# An antibody Fv against a Nudix hydrolase domain protein

The target was a Nudix hydrolase domain-containing protein from Rhodobacterales. Its binding site joined a largely helical, charged surface to a neighbouring aromatic patch.

Target sequence: MGRPISGAKLALFVGDRLATMLRDDGPNMKWPNYWDLPGGGWEEGETPLQCALRETQEELNLAIDPGIVRWGRDYGATSGNITWFFAAHVPAETAQDIALGDEGQAWDLMDVQTFLDHDMVVPLFKPRLRDYLAGVRSAEF

Starting Fv: VH: QVQLQESGPGLVKPSQTLSLTCSFSGFSVSSTYFAAGWIRQPSGKGLEWLAHIYSSDRIHYNPSLKSRLTISKDTSKNQVSLKITSVTAADTAVYFCAHLNEATLGFDYWGQGTLVTVSS VL: DIQMTQSTSSLSASVGDRVTITCRASQSVGKFLNWYQQKPGKAVKLLIYYADDLQSGVPSRFSGSGSGTDYTLTISSLQQEDFATYFCQQKDPRTGTFGQGTKLEIK

Co-folded model of the target and the binder:
Amino acid sequence: MGRPISGAKLALFVGDRLATMLRDDGPNMKWPNYWDLPGGGWEEGETPLQCALRETQEELNLAIDPGIVRWGRDYGATSGNITWFFAAHVPAETAQDIALGDEGQAWDLMDVQTFLDHDMVVPLFKPRLRDYLAGVRSAEF
Amino acid sequence: QVQLQESGPGLVKPSQTLSLTCSFSGFSVSSTYFAAGWIRQPSGKGLEWLAHIYSSDRIHYNPSLKSRLTISKDTSKNQVSLKITSVTAADTAVYFCAHLNEATLGFDYWGQGTLVTVSS
Amino acid sequence: DIQMTQSTSSLSASVGDRVTITCRASQSVGKFLNWYQQKPGKAVKLLIYYADDLQSGVPSRFSGSGSGTDYTLTISSLQQEDFATYFCQQKDPRTGTFGQGTKLEIK
């Protein structure tokens, strides 16, 4: 407890591939033209999981059952805020339901190793995804 | 605690190949989280980034020097190396190795540097 | 190629002063900008990454700001140990161009 929550992200595996979105290209954007994971800024009154799932629905048009999300960890940010990083798996057929929302230029399903080796992926997600893949224990959420 | 130590020849003749080695302790070069780079500083001048390497052997070089640079890692020795071919007096500098944090893109741990002089 | 310019090569200030060091990129770098401190006889130290994020273990008197082409490092209350040369660096996953450095001399 203690530090305020700034946001949450979801590593959503659609079958064996990771759902991603290409960020907009704007002069004031953080990480312009970088591949991102679904998620975003925290809104008052929601849990971090609710934040990640709300943003996933807004960004990719996917309604994810909170009950299938079995892994998550909080990570510190230099601003003193906490961000959460969740992982979940859905069947490969779920790809048929994906539709890009109002933000971002594109979506893609990336092989995990392609994501980890990609120079144009937001880099802070990489060690967090590696934690999940290595079996680091989930935090309570 | 992560520590880095550069090792180099001290003196190299023009046209030869400069070889440098960086030994890591407190961190495994074989880690999937690993990244590192080389930076140099000619006497009385600023820092110049040369190259970096990731755990997957993904490599990037300073474009102005790319044709002369080779960065590599040796996981069995827990080392990262840099070679610079066809050296001239302009390559005289203190050479640093540094750990690159994949999440922040910062060089967060540096060695103390090793002086290499290119002279006849 | 991106060029990084620190227009002030040397500046002097007194303990307790607020000090600002500037860095300009030849084109927008999207906050891919780090700040480093170099002291004689010591390892180079990362202070700030991604323009305004403070590295762990760095005193809170250091801060970074900026966007696009113009960036600043601020020391809110200069301490005796802050005598050093400060470098900005454009750093993204592929490149890492440094500025020329600014030497901070304490009166």

On the target, the charged surface ran from L116 to D131, and the aromatic patch centred on W31 and Y34. Binder residues are marked HC (heavy chain) or LC (light chain), and unmarked residues belong to the target. Numbering is sequential along each chain and follows no antibody scheme.

All structures and binding outcomes here were computer predictions, not measurements. At each step a script made one or more swaps in the parent, the best design up to that point.

## The helix at R130 and its surroundings

Step 1 combined HC T32W, HC S56K and LC P93F. In the parent, HC T32 made a backbone hydrogen bond to R130, HC S56 hydrogen-bonded to D117, and LC P93 rested against Y34 and D119. Together the swaps sharply decreased predicted affinity and were dropped. The variant had no reliable bound structure. All three side chains had grown, so crowding was plausible, but no single swap could be blamed.

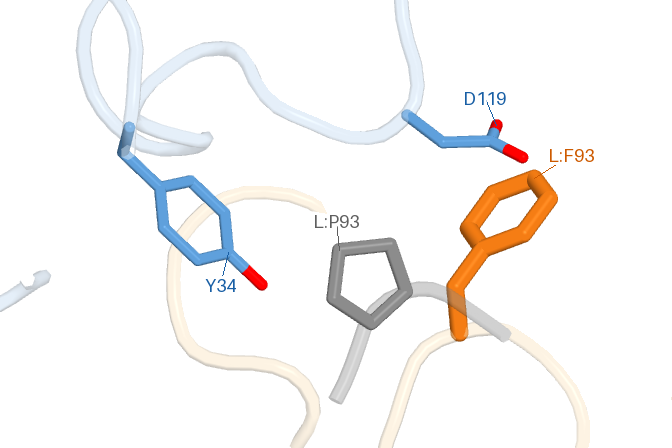
LC P93F is shown beside Y34 and D119, with the old side chain gray, the new one orange and target residues blue, as in all close-ups. Dashes in these pictures mark polar contacts in a single prediction; the text counts only contacts that most of the models share.

Step 2 made HC E102D, at a glutamate that lay against K126 and formed a salt bridge with R130. The prediction classed the swap as strongly affinity-reducing, and the parent stayed. The complex could not be modelled with confidence. Aspartate keeps the charge but is one methylene shorter, which suggested that reach to R130 mattered.

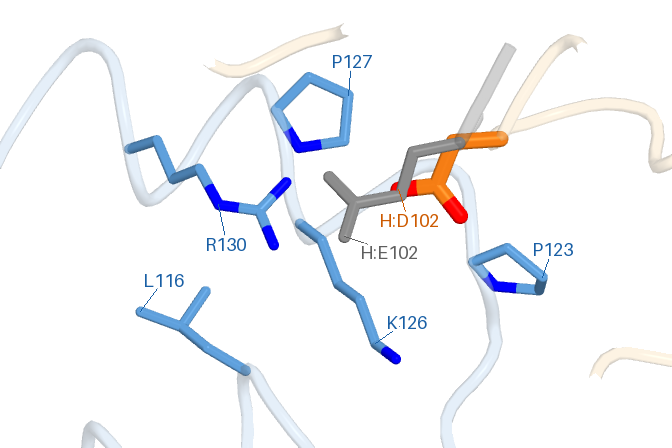
HC E102D is shown among L116, P123, K126, P127 and R130.

## The W31 loop and the aspartates D117 and D119

Step 3 brought together HC S56N, LC Y49L and LC Y50V. HC S56 hydrogen-bonded to D117, the framework residue LC Y49 had no steady target contact, and LC Y50 leaned on W31. Bearing these swaps, the binder was predicted to bind with about the same strength, and they were not kept. HC N56 preserved the hydrogen bond, LC L49 grazed T78, and LC V50 met K30 and W31. LC K31 gained contacts with N28 and K30, while HC R58 lost its salt bridge to D117 and HC E102 its packing against K126. Gains and losses may have cancelled.

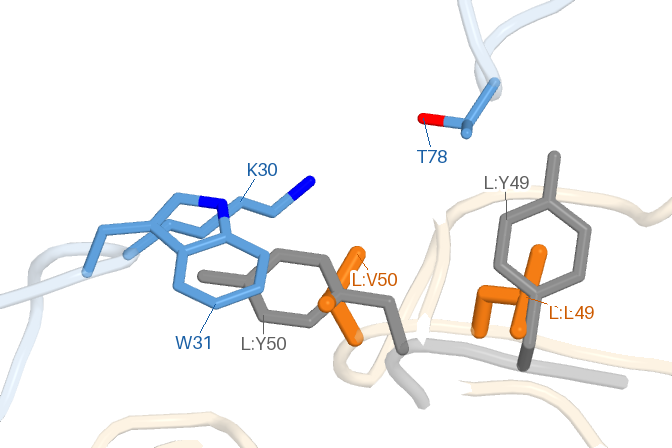
LC Y50V and LC Y49L are shown with K30, W31 and T78.

Step 4 made HC H60Y, where histidine hydrogen-bonded to D119. Modelled binding was on par with that of the parent, which was retained. Tyrosine made the same bond, so either polar ring seemed able to serve this carboxylate. Elsewhere, HC T32 settled against R130 and LC P93 lost touch with Y34.

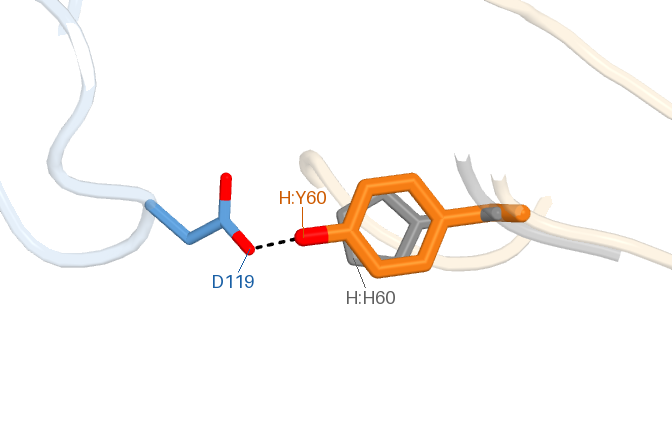
HC H60Y is shown next to D119.

## Heavy-chain loops facing P127, R130 and D131

Step 5 made HC T32S in CDR-H1, at the residue whose backbone bonded to R130. The swap increased predicted affinity, and the variant became the parent. Serine kept that bond, as expected of a main-chain interaction. Losing threonine's methyl group may have let the loop sit more easily, but the unchanged contacts did not explain the gain.

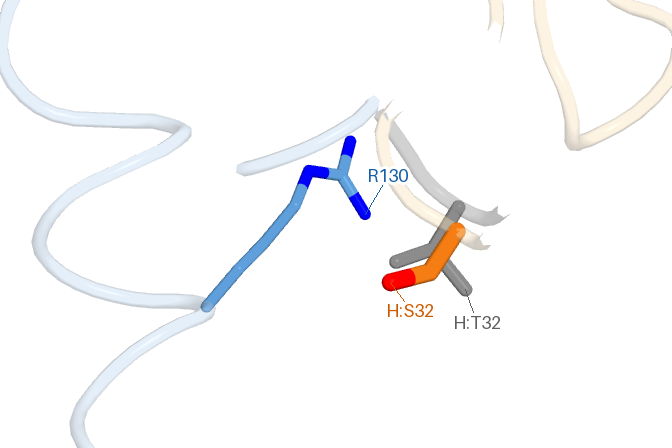
HC T32S is shown next to R130.

Step 6 made HC Y33T. The tyrosine lay across P127 and R130 and hydrogen-bonded to D131. The swap was computed to be severely affinity-reducing and was discarded. No dependable pose emerged. Threonine also has a hydroxyl, but it was probably too short to reach D131 or cover the surface under the ring.

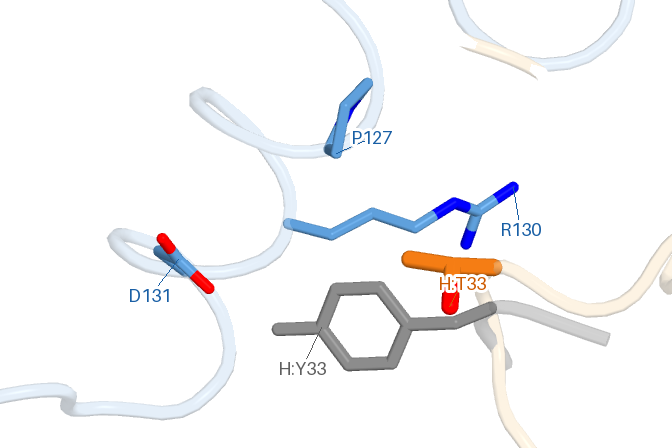
HC Y33T is shown with P127, R130 and D131.

Step 7 made HC N101D, at a CDR-H3 residue with no steady target contact. With this swap, the binder was expected to bind about as strongly as before, and the parent stood. Aspartate found no partner either, which probably explained why the added charge mattered little.

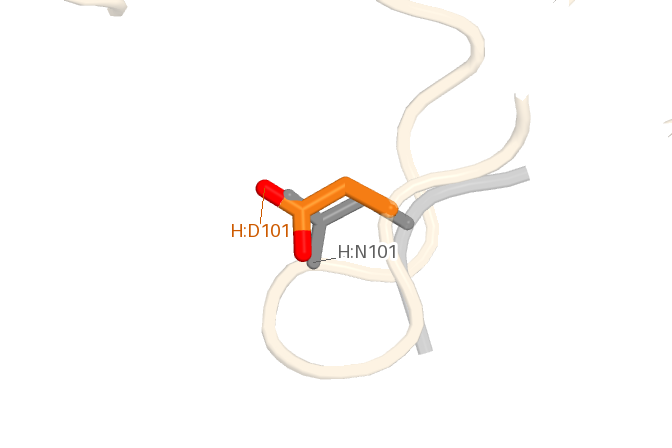
HC N101D is shown with no target residue near enough to draw.

## CDR-H2, CDR-H3 and the light-chain rim

Step 8 combined HC H60Y with LC V29I and LC G30Q. The histidine bonded to D119, while neither CDR-L1 residue steadily touched the target. Predicted binding was better than the parent's, and all three swaps were carried forward. HC Y60 kept the bond, LC I29 still made no steady contact, and LC Q30 reached P32. HC S32 gained packing against R130, while D117 lost its hydrogen bond with HC S56 and its salt bridge with HC R58. Since HC H60Y had been neutral in an earlier parent, the light-chain pair may have contributed, but neither was tested alone.

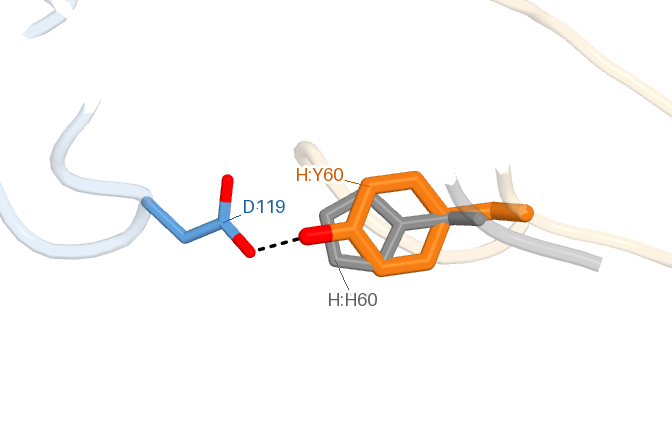
HC H60Y is shown facing D119.

Step 9 combined HC S55Y, HC R58K and LC Q30W. HC S55 only brushed R130, and LC Q30 rested on P32. HC R58 lay against D117, bonded to its backbone and formed a salt bridge with D119, close to the like charge of K126. The swaps greatly decreased computed affinity and were rejected. With no trustworthy structure to inspect, the cause could have been either bulky new ring, the loss of arginine, or a combination.

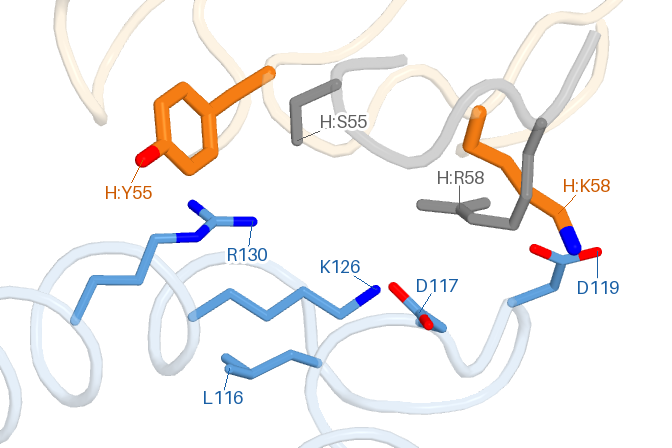
HC R58K and HC S55Y are shown among L116, D117, D119, K126 and R130.

Step 10 made HC T104I, HC L105I and LC Q30R. HC T104 had no steady partner, HC L105 touched W31 and P123, and LC Q30 touched P32. The set was predicted to be roughly affinity-neutral and was not adopted. HC I104 remained out of steady contact, HC I105 and LC R30 kept their predecessors' partners, and HC S32 lost its packing against R130. Isoleucine presumably offered much the same nonpolar surface as leucine, and arginine's long stem may have stood in for glutamine's.

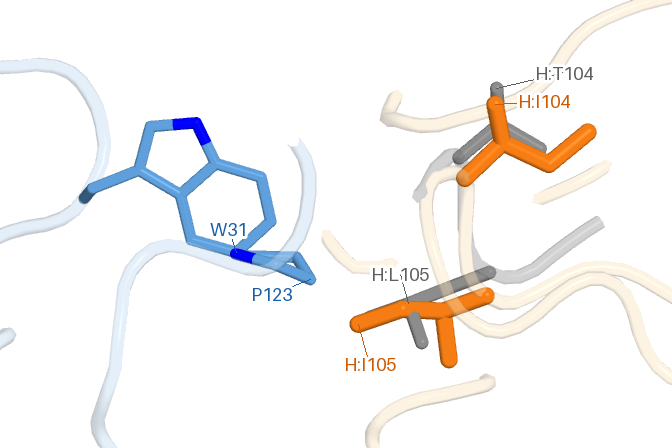
HC L105I and HC T104I are shown with W31 and P123.

Step 11 made HC R58K alone, at the arginine that engaged D117 and D119 near K126. Bearing this swap, the binder was predicted to bind far less strongly, so arginine stayed. Lysine kept the bond to the D117 backbone and the salt bridge with D119, but no longer packed against D117. Neither the loss of the close approach to K126 nor a new salt bridge from LC D52 to K30 compensated. Arginine's broad, flat guanidinium group seemed to provide a fit that charge alone could not, and this swap may have sufficed for the loss in step 9.

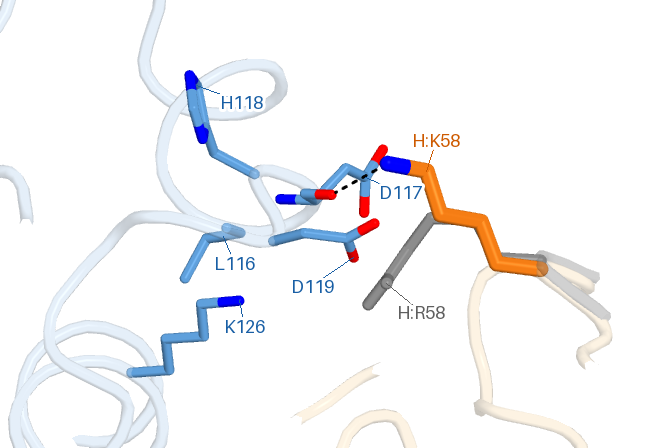
HC R58K is shown among L116, D117, H118, D119 and K126.

## Contacts at D131 and D119

Step 12 made HC Y33I, at the tyrosine that covered P127 and R130 and, in this parent, bonded to both the side chain and backbone of D131. Modelled binding was far worse than the parent's, and the swap was set aside. The binder could not be placed reliably. Isoleucine is hydrophobic but has neither a flat ring nor a hydroxyl, so nonpolar bulk alone appeared insufficient.

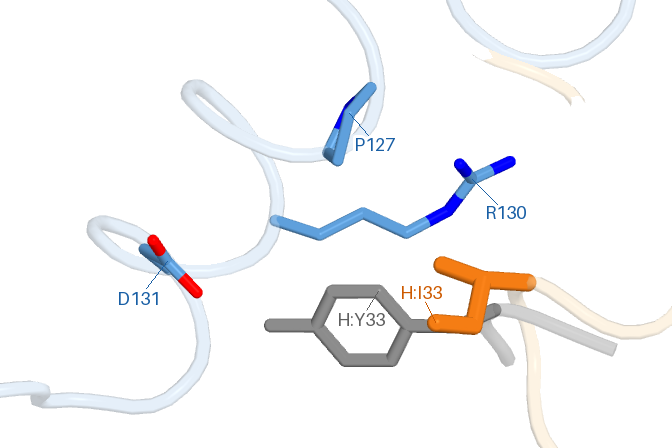
HC Y33I is shown with P127, R130 and D131.

Step 13 made LC P93I, at the CDR-L3 proline resting against D119. The swap steeply lowered predicted affinity and was not kept. Its bound geometry remained uncertain. Proline's compact ring restrains the backbone and may have shaped the loop against the target, a role that neither isoleucine nor the phenylalanine of step 1 could fill.

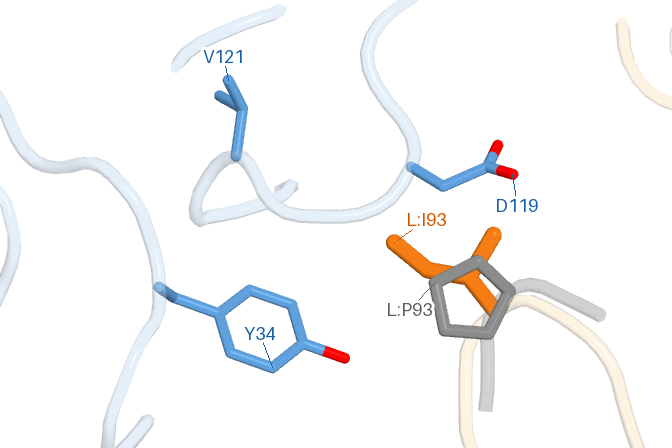
LC P93I is shown with Y34, D119 and V121.

Step 14 made LC R94Y, where arginine lay against D119 and formed a salt bridge with it. The prediction marked this swap as strongly affinity-reducing, and the parent was kept. No convincing complex was obtained. Tyrosine can donate a hydrogen bond but carries no positive charge, making loss of the ion pair a likely cause.

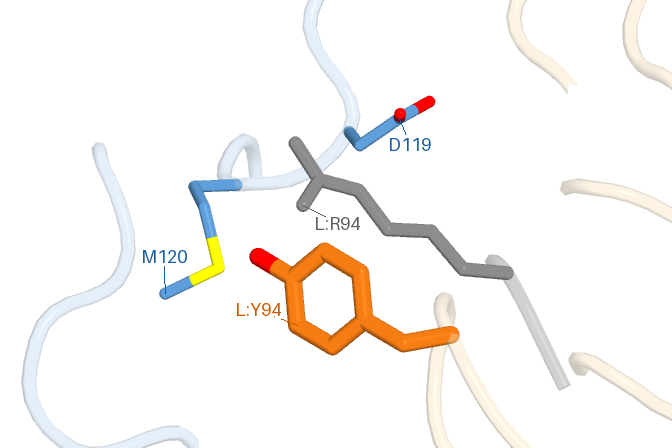
LC R94Y is shown beside D119 and M120.

## The aromatic patch and the R130 helix

Step 15 made LC F32H, at the phenylalanine that sat against W31 and Y34. With histidine there, the binder was predicted to bind more strongly, and it became the parent. The new ring kept both contacts and added a hydrogen bond to Y34, although LC Q30 lost touch with P32. The likely advantage was that imidazole offered a polar nitrogen while preserving a flat aromatic face.

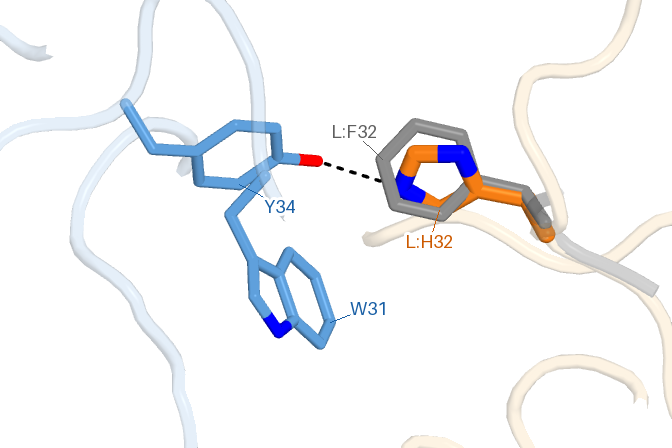
LC F32H is shown with W31 and Y34.

Step 16 made HC E102F, at the glutamate that now lay against P127 and still paired with R130. Computed binding was much worse than the parent's, and glutamate was retained. The variant yielded no reliable pose of its own. Phenylalanine removed the charge and added bulk; taken with step 2, this suggested that the position needed both a carboxylate and the length to deliver it.

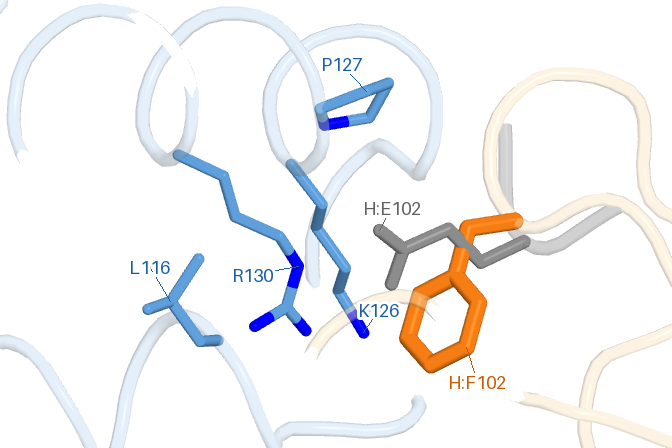
HC E102F is shown laid onto the earlier design's pose, with L116, K126, P127 and R130.

Step 17 made HC Y33V, at the tyrosine spanning P127, R130 and D131. The swap greatly decreased predicted affinity and was dropped. Valine still touched R130 but lost P127 and the hydrogen bonds to D131. HC E102 also parted from P127 and HC A103 from L124, while LC Q30 regained P32. Like threonine and isoleucine, valine seemed too short for tyrosine's role, which may have included helping to seat CDR-H3.

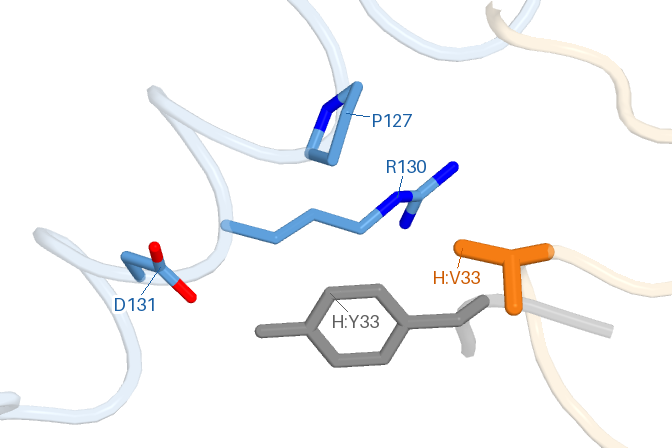
HC Y33V is shown with P127, R130 and D131.

## The whole interface

The best design was the variant from step 15, which carried HC T32S, HC H60Y, LC V29I, LC G30Q and LC F32H. Its interface was modelled with confidence, and its predicted binding was far better than that of the starting Fv.

Final Fv: VH: QVQLQESGPGLVKPSQTLSLTCSFSGFSVSSSYFAAGWIRQPSGKGLEWLAHIYSSDRIYYNPSLKSRLTISKDTSKNQVSLKITSVTAADTAVYFCAHLNEATLGFDYWGQGTLVTVSS VL: DIQMTQSTSSLSASVGDRVTITCRASQSIQKHLNWYQQKPGKAVKLLIYYADDLQSGVPSRFSGSGSGTDYTLTISSLQQEDFATYFCQQKDPRTGTFGQGTKLEIK

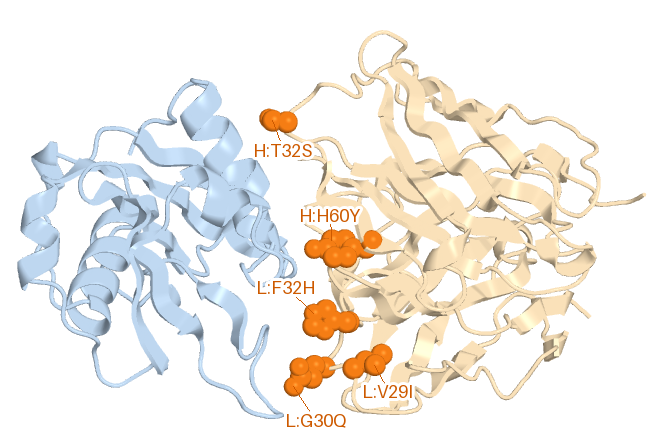
The final complex is shown with the target pale blue, the binder pale orange and the side chains that differ from the start as orange spheres.

Along the target's helix, the predictions favored tyrosine at HC 33, covering P127 and R130 and bonding to D131, and glutamate at HC 102, paired with R130. Serine was preferred to threonine at HC 32. HC A103 and HC L105 supplied nonpolar contact with P123, L124 and P127.

At D117 and D119, they favored arginine at HC 58 and LC 94, with proline at LC 93 and a hydrogen-bonding ring, histidine or tyrosine, at HC 60. At W31 and Y34, they favored histidine at LC 32, a ring able both to pack and to hydrogen-bond. LC 30, 49 and 50 and HC 56, 101, 104 and 105 accepted some variation, mostly tested in combination.

The swaps to avoid, on these predictions, were those that traded HC Y33 for a short branched residue, shortened or neutralized HC E102, put lysine in place of HC R58, or gave up the ring of LC P93 or the charge of LC R94. At HC 58 and HC 102, matching the target's charge was not enough: side-chain length and shape appeared to matter as well.